Q: The target is the copper chaperone PCu(A)C from Thalassotalea.

Target sequence: MKIRFSIAVLLSTFLSFNAFSAELLVSEQYVRETIPGTEISSAYMIITNTSAKAVKLTAVTSSVSERIEMHEHVMTSDMMKMQQVQSIIINAGDNVVLQPHGYHIMIFNLQQPLTANTEISMMLHFDNQPSMKIKVPVKGLNKPAKRHQP

Starting binder: DDEEYIKSLLKTLKKYDPELYKKVKYVLKYIKDEDKKEIIEQYLMIIIVGDEKTRKKAIKALKEYLKQ

Computed backbone of the complex, before any changes:
Amino acid sequence: MKIRFSIAVLLSTFLSFNAFSAELLVSEQYVRETIPGTEISSAYMIITNTSAKAVKLTAVTSSVSERIEMHEHVMTSDMMKMQQVQSIIINAGDNVVLQPHGYHIMIFNLQQPLTANTEISMMLHFDNQPSMKIKVPVKGLNKPAKRHQP
Amino acid sequence: DDEEYIKSLLKTLKKYDPELYKKVKYVLKYIKDEDKKEIIEQYLMIIIVGDEKTRKKAIKALKEYLKQ
Repeated sequence: MKIRFSIAVLLSTFLSFNAFSAELLVSEQYVRETIPGTEISSAYMIITNTSAKAVKLTAVTSSVSERIEMHEHVMTSDMMKMQQVQSIIINAGDNVVLQPHGYHIMIFNLQQPLTANTEISMMLHFDNQPSMKIKVPVKGLNKPAKRHQP
Repeated sequence: DDEEYIKSLLKTLKKYDPELYKKVKYVLKYIKDEDKKEIIEQYLMIIIVGDEKTRKKAIKALKEYLKQ
């Protein structure tokens, strides 16, 4: 009687602890609304790795395009340039900010324009854990503020 | 650091539209609206990575955006 209920409680606690070991968090993700007449956009996010192991983001895929690339602005020799990278490392206990100044996602050959206040799905692929599906809102090309100024 | 980043974004625009380059360089140096700054940077990234047709459309769209 007593031992059987204690075993069930311990098993539930153990299973809960193991579920907590899933360890990448994506936040602040968005993709830009498409500039009229173009088929290219970019996506941004924060990837946080709360685990004890480094993780590489190795690809990004989505039904919106067959060509999605990871890029970086990097200082080389004596110049800054944009270049494609094959992976983005997220160190253990750290985060990576994908932003225009740094790592970012470029989406080429969009099949349809991306429209503000809609949402796309992206699949993030990693070297040492399961792929992660995220919802990514489309952020508008806001018009400049047009308030009357002196 | 930020200055080198801005130079790298503007390099292709400078090649294809020197007059717009001068205007955009000035705007980015003094802009305080971070959302507007990011949108201008998006145009510049598209100008860098786009093919000739896309680049022309993005340059035209950037000119229109700055008139507003």

A: Every structure and binding outcome here is a prediction, with nothing measured.

Q: What happens with E to D at position 38 and Q to L at position 68 of the binder?

A: Predicted affinity falls, so the starting binder remains the working design. The shorter D38 keeps the salt bridge to target R32 but loses the hydrogen bond to target Y30, perhaps for lack of reach. Position 68 has no stable contact either way.

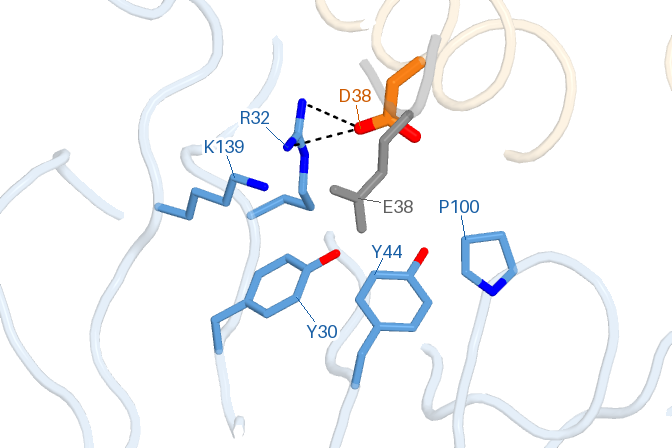
E to D at position 38, with the old side chain gray, the new one orange, and target residues including Y30 and R32 blue. In every panel, a dashed line is a polar contact in that particular model; the text counts only contacts that most of the models share.

Q: And D to T at position 35 with I to M at position 39?

A: This mutant is inferior by the score. T35 gains a hydrogen bond to the backbone of target N142, and M39 touches target P36 as well as L141. However, the binder shifts and loses hydrogen bonds to target Y30 and S42, which may outweigh those gains.

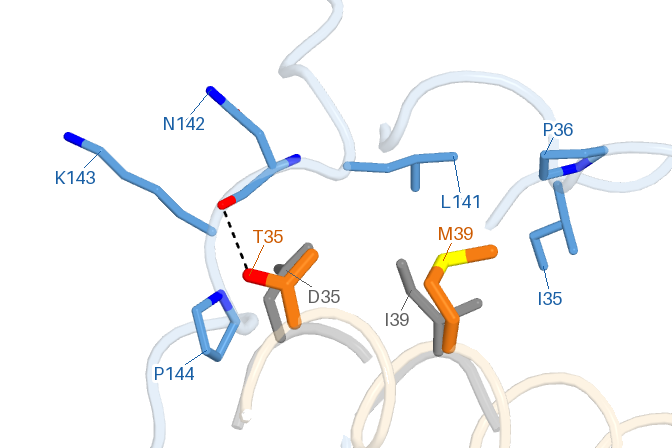
D to T at position 35 and I to M at position 39 near target P36, L141 and N142, with the old binder overlaid on the new pose.

Q: What about E to Q at position 4 and E to K at position 41?

A: The predicted effect is negative. Q4 adds target M80 to its contact with M75, while K41 gives up a faint contact with target P100. Binder E38 loses its bond to target Y30, but the cause of the decline is unclear.

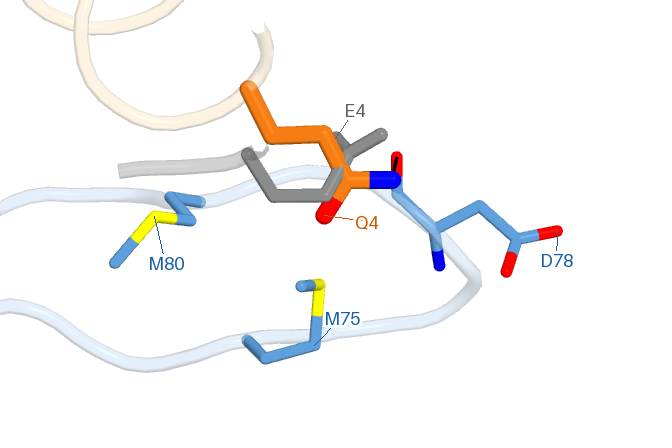
E to Q at position 4 beside target M75 and M80.

Q: How does D to E at both positions 2 and 35 fare?

A: Predicted affinity rises, and this becomes the working design. E2 preserves a hydrogen bond to target H101. E35, a carbon longer than the unengaged aspartate, forms a salt bridge with target R32. That could explain the gain, though neither substitution appears alone.

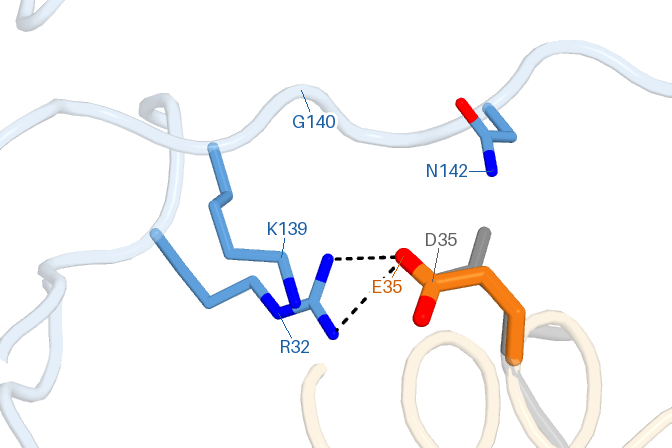
D to E at position 35 near target R32 and K139.

Q: What of Y to V at position 5 and M to F at position 45?

A: Predicted affinity falls sharply. Tyrosine lies against target H73 and H101 and hydrogen-bonds to the P100 backbone, whereas the small valine touches only target M80 and H101. F45 keeps target M82 but trades H104 for H73 and P100, and the binder shifts. Either the lost ring or the added bulk could be responsible.

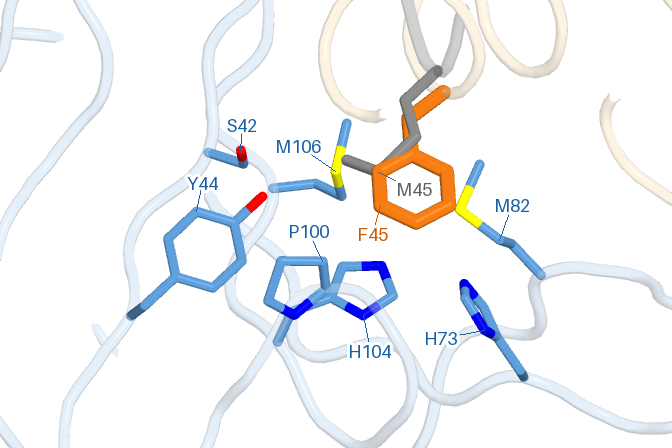
M to F at position 45 among target H73, M82 and P100.

Q: And I to D at position 39 with M to L at position 45?

A: The pair is predicted to be helpful and joins the working design. Like isoleucine, D39 rests on target L141, but it adds a salt bridge to target R32 and a hydrogen bond to the N142 backbone. L45 keeps target M82 and swaps H104 for M106, a plausible hydrophobic match. Binder E35 and E38 release target R32, and E38 also leaves target Y30 to pair with K139.

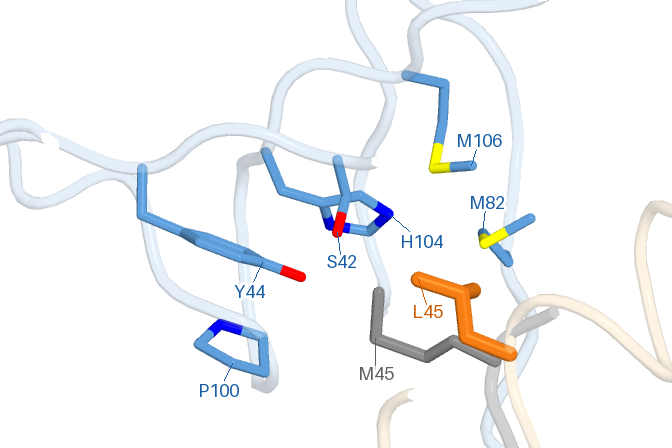
M to L at position 45 beside target M82, H104 and M106.

Q: What follows from D to N at position 39 and A to H at position 58?

A: The predicted effect is strongly negative. Neutral N39 has a hydrogen bond to target R32 in place of the salt bridge, and loses target L141 and N142. The charge may matter, but the larger H58 also bonds to target T38 and the binder moves, so the causes are entangled.

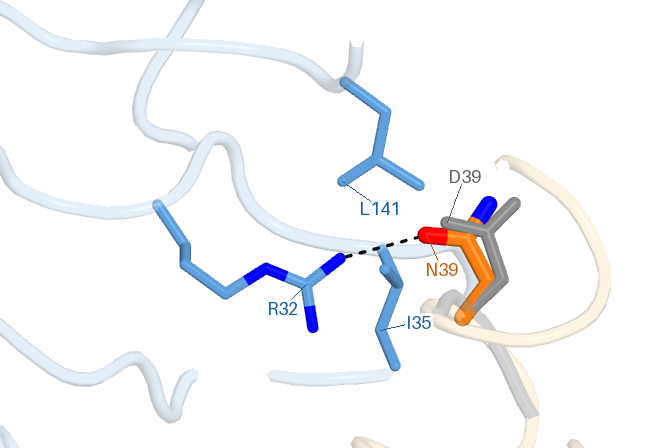
D to N at position 39 near target R32, I35 and L141, with the old binder overlaid on the new pose.

Q: How about Y to E at position 5 and Y to R at position 65?

A: Together they are predicted to be harmful. E5 hydrogen-bonds to target H101 but lacks the ring's contacts with target H73 and P100. R65 adds a backbone hydrogen bond at target N142, apparently without compensating.

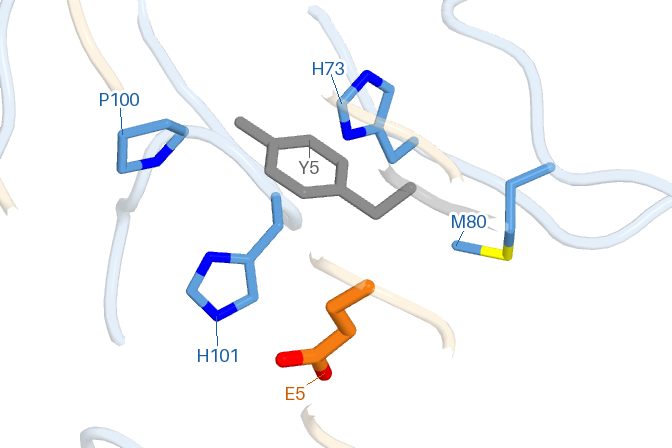
Y to E at position 5 near target H73, P100 and H101.

Q: And E to Y at position 38 with L to V at position 45?

A: This mutant is far inferior by the score. Y38 forfeits the salt bridge to target K139 and only grazes target Y30. V45 still meets target M82 and M106, though it may fill the space less well.

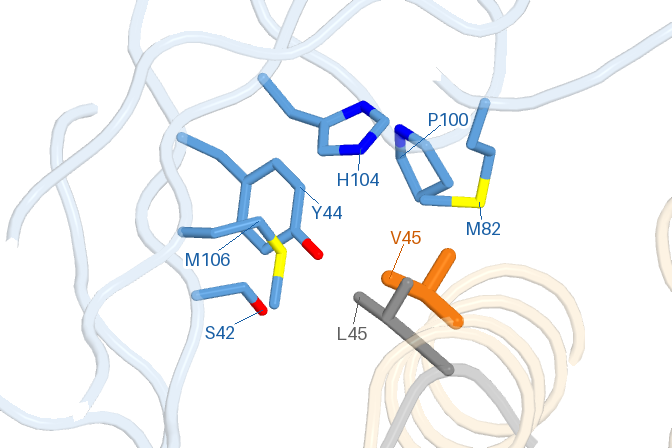
L to V at position 45 beside target M82 and M106.

Q: What do E to Q at position 35 and A to F at position 61 do?

A: Predicted affinity is about level, so the working design stands. Q35 gains a hydrogen bond to target K139, and F61 covers target I35 and P36, where alanine hardly reaches. The added contacts bring no evident benefit.

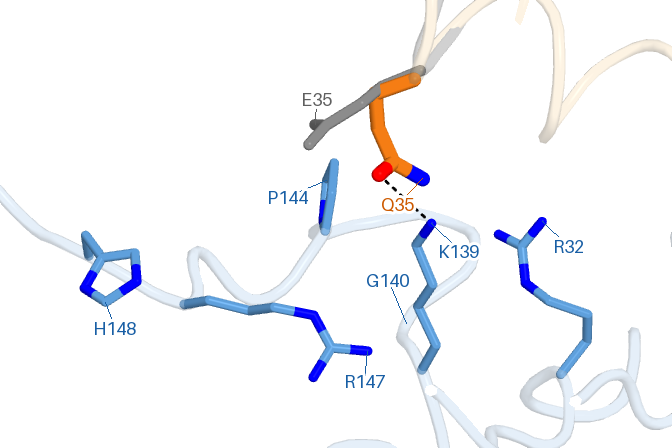
E to Q at position 35 near target R32 and K139.

Q: What about E to I at both positions 2 and 4?

A: These substitutions are predicted to be harmless, but are not kept. Position 2 loses a marginal contact with target H101, while I4 touches target M79 as well as M75. Neither acid seems essential.

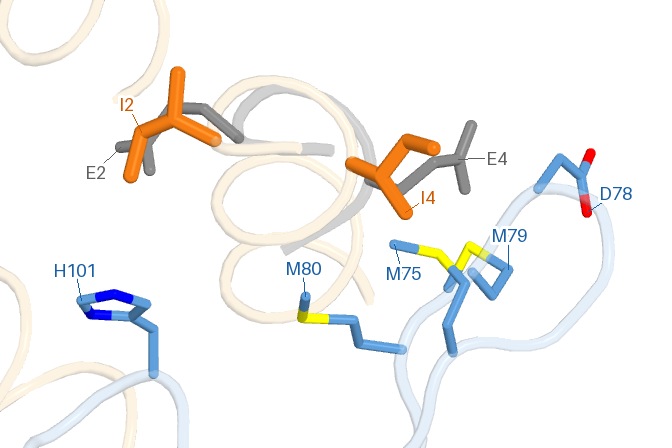
E to I at positions 2 and 4 near target M75, M79 and H101.

Q: And Y to R at position 5 with A to I at position 61?

A: Predicted affinity falls. R5 lies against target M80 and H101 but loses H73 and P100, while I61 meets target P36. Each replacement of binder Y5 loses those same partners, suggesting that tyrosine's ring and hydroxyl suit this patch.

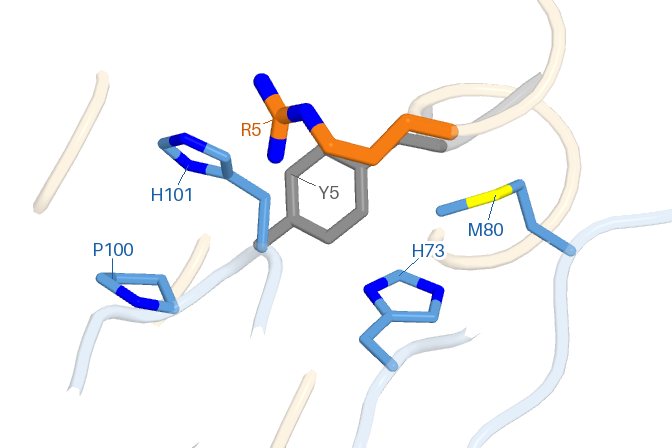
Y to R at position 5 among target H73, M80, P100 and H101.

Q: How do E to D at position 38 and G to E at position 50 fare?

A: They are predicted to be very harmful. D38 retains the salt bridge to target K139, and E50 finds no stable partner where glycine skims target I40. Binder L45 loses target M106, and binder V49 loses target I40, so replacing the loop glycine may disturb nearby packing.

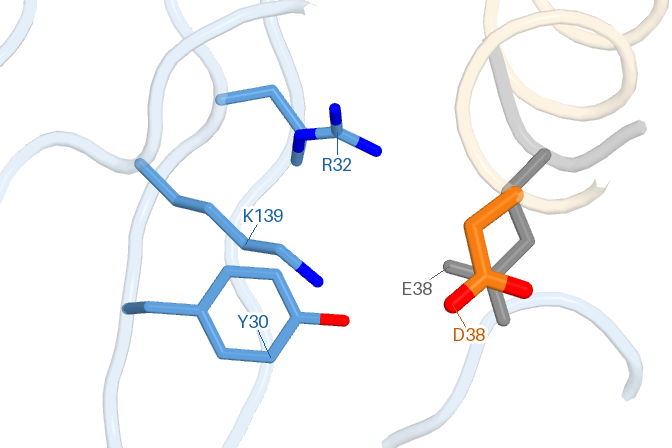
E to D at position 38 near target Y30, R32 and K139.

Q: What of E to R at position 38 and A to V at position 58?

A: The predicted effect is roughly neutral, and neither is kept. R38 loses the salt bridge to target K139, while V58 makes fuller contact with target I35 than alanine does. The bridge may be dispensable, or the packing may offset its loss.

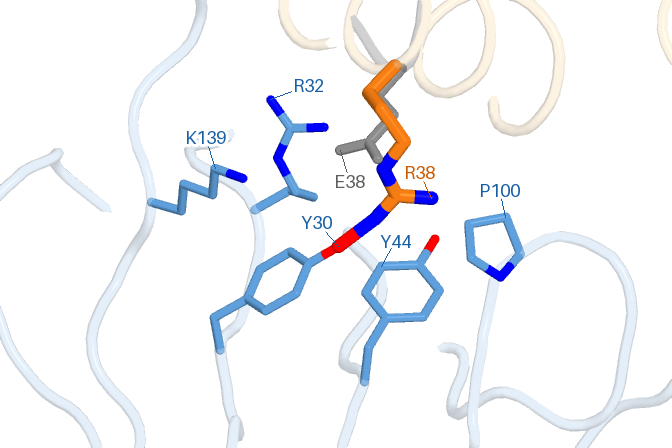
E to R at position 38 near target Y30, R32 and K139.

Q: And V to A at position 49 with K to T at position 57?

A: Predicted affinity hardly moves, leaving the working design unchanged. The smaller A49 keeps target F108 but loses I40 and M106. T57 still touches target G37, exchanging lysine's hydrogen bond to that backbone for contact with target T38.

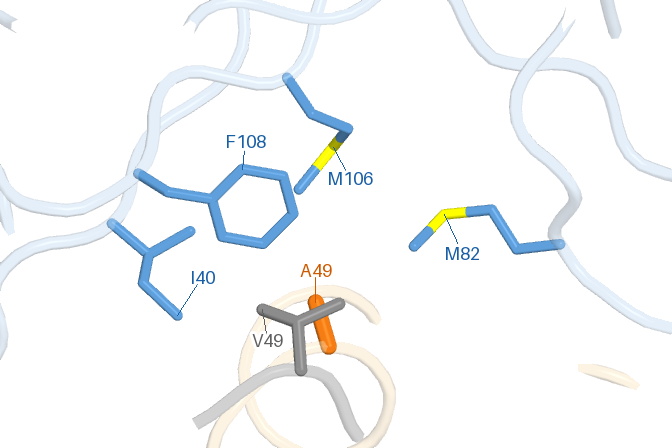
V to A at position 49 among target I40, M106 and F108.

Q: What about Y to H at position 43 with K to T at position 57?

A: This mutant is superior by the score and becomes the working design. H43 keeps target I35 but releases L141. T57 again sits against target G37 and T38, and binder I46 also gains T38, while binder Q42 loses target Y44 and L141. A closer fit to the target's T38 loop may help, but neither substitution can take sole credit.

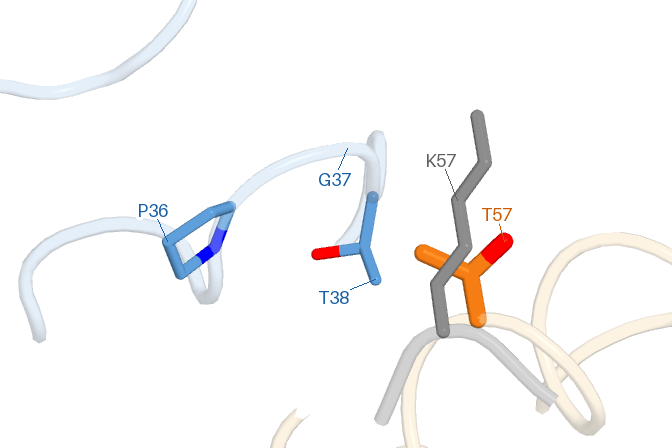
K to T at position 57 beside target P36, G37 and T38.

Q: Which design is best overall?

A: The working design, which has a confidently modelled interface and predicted affinity far above the start. Its new residues are E2, E35, D39, H43, L45 and T57.

Final binder: DEEEYIKSLLKTLKKYDPELYKKVKYVLKYIKDEEKKEDIEQHLLIIIVGDEKTRKTAIKALKEYLKQ

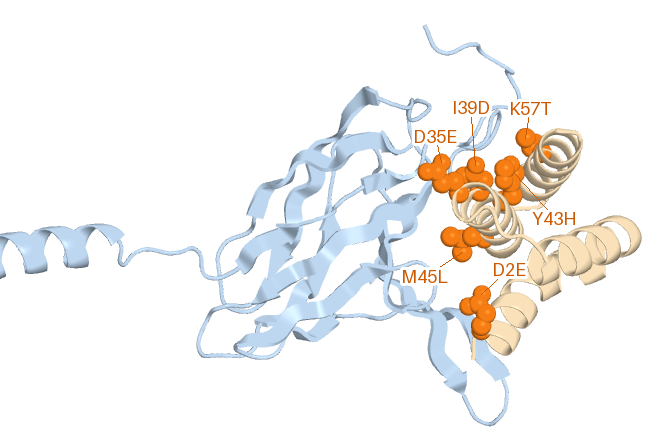
The final complex, with the target pale blue, the binder pale orange, and side chains that differ from the start as orange spheres.

Q: What does this target want from a binder?

A: The predictions favor a hydrophobic face on the binder's third helix: L45 against target M82 and M106, I46 against target I35, T38 and I40, and V49 reaching target F108. Alongside, they favor an acid at position 39 for target R32, with binder Q42 hydrogen-bonding to target S42. Tyrosine at position 5 suits target H73, P100 and H101, while binder H43 and T57 suit the target loop from I35 to T38.

Because the substitutions come in pairs, the cautions are inferences. The predictions argue against replacing binder Y5 or G50, neutralizing D39, shortening E38 to aspartate, or putting phenylalanine or valine at position 45.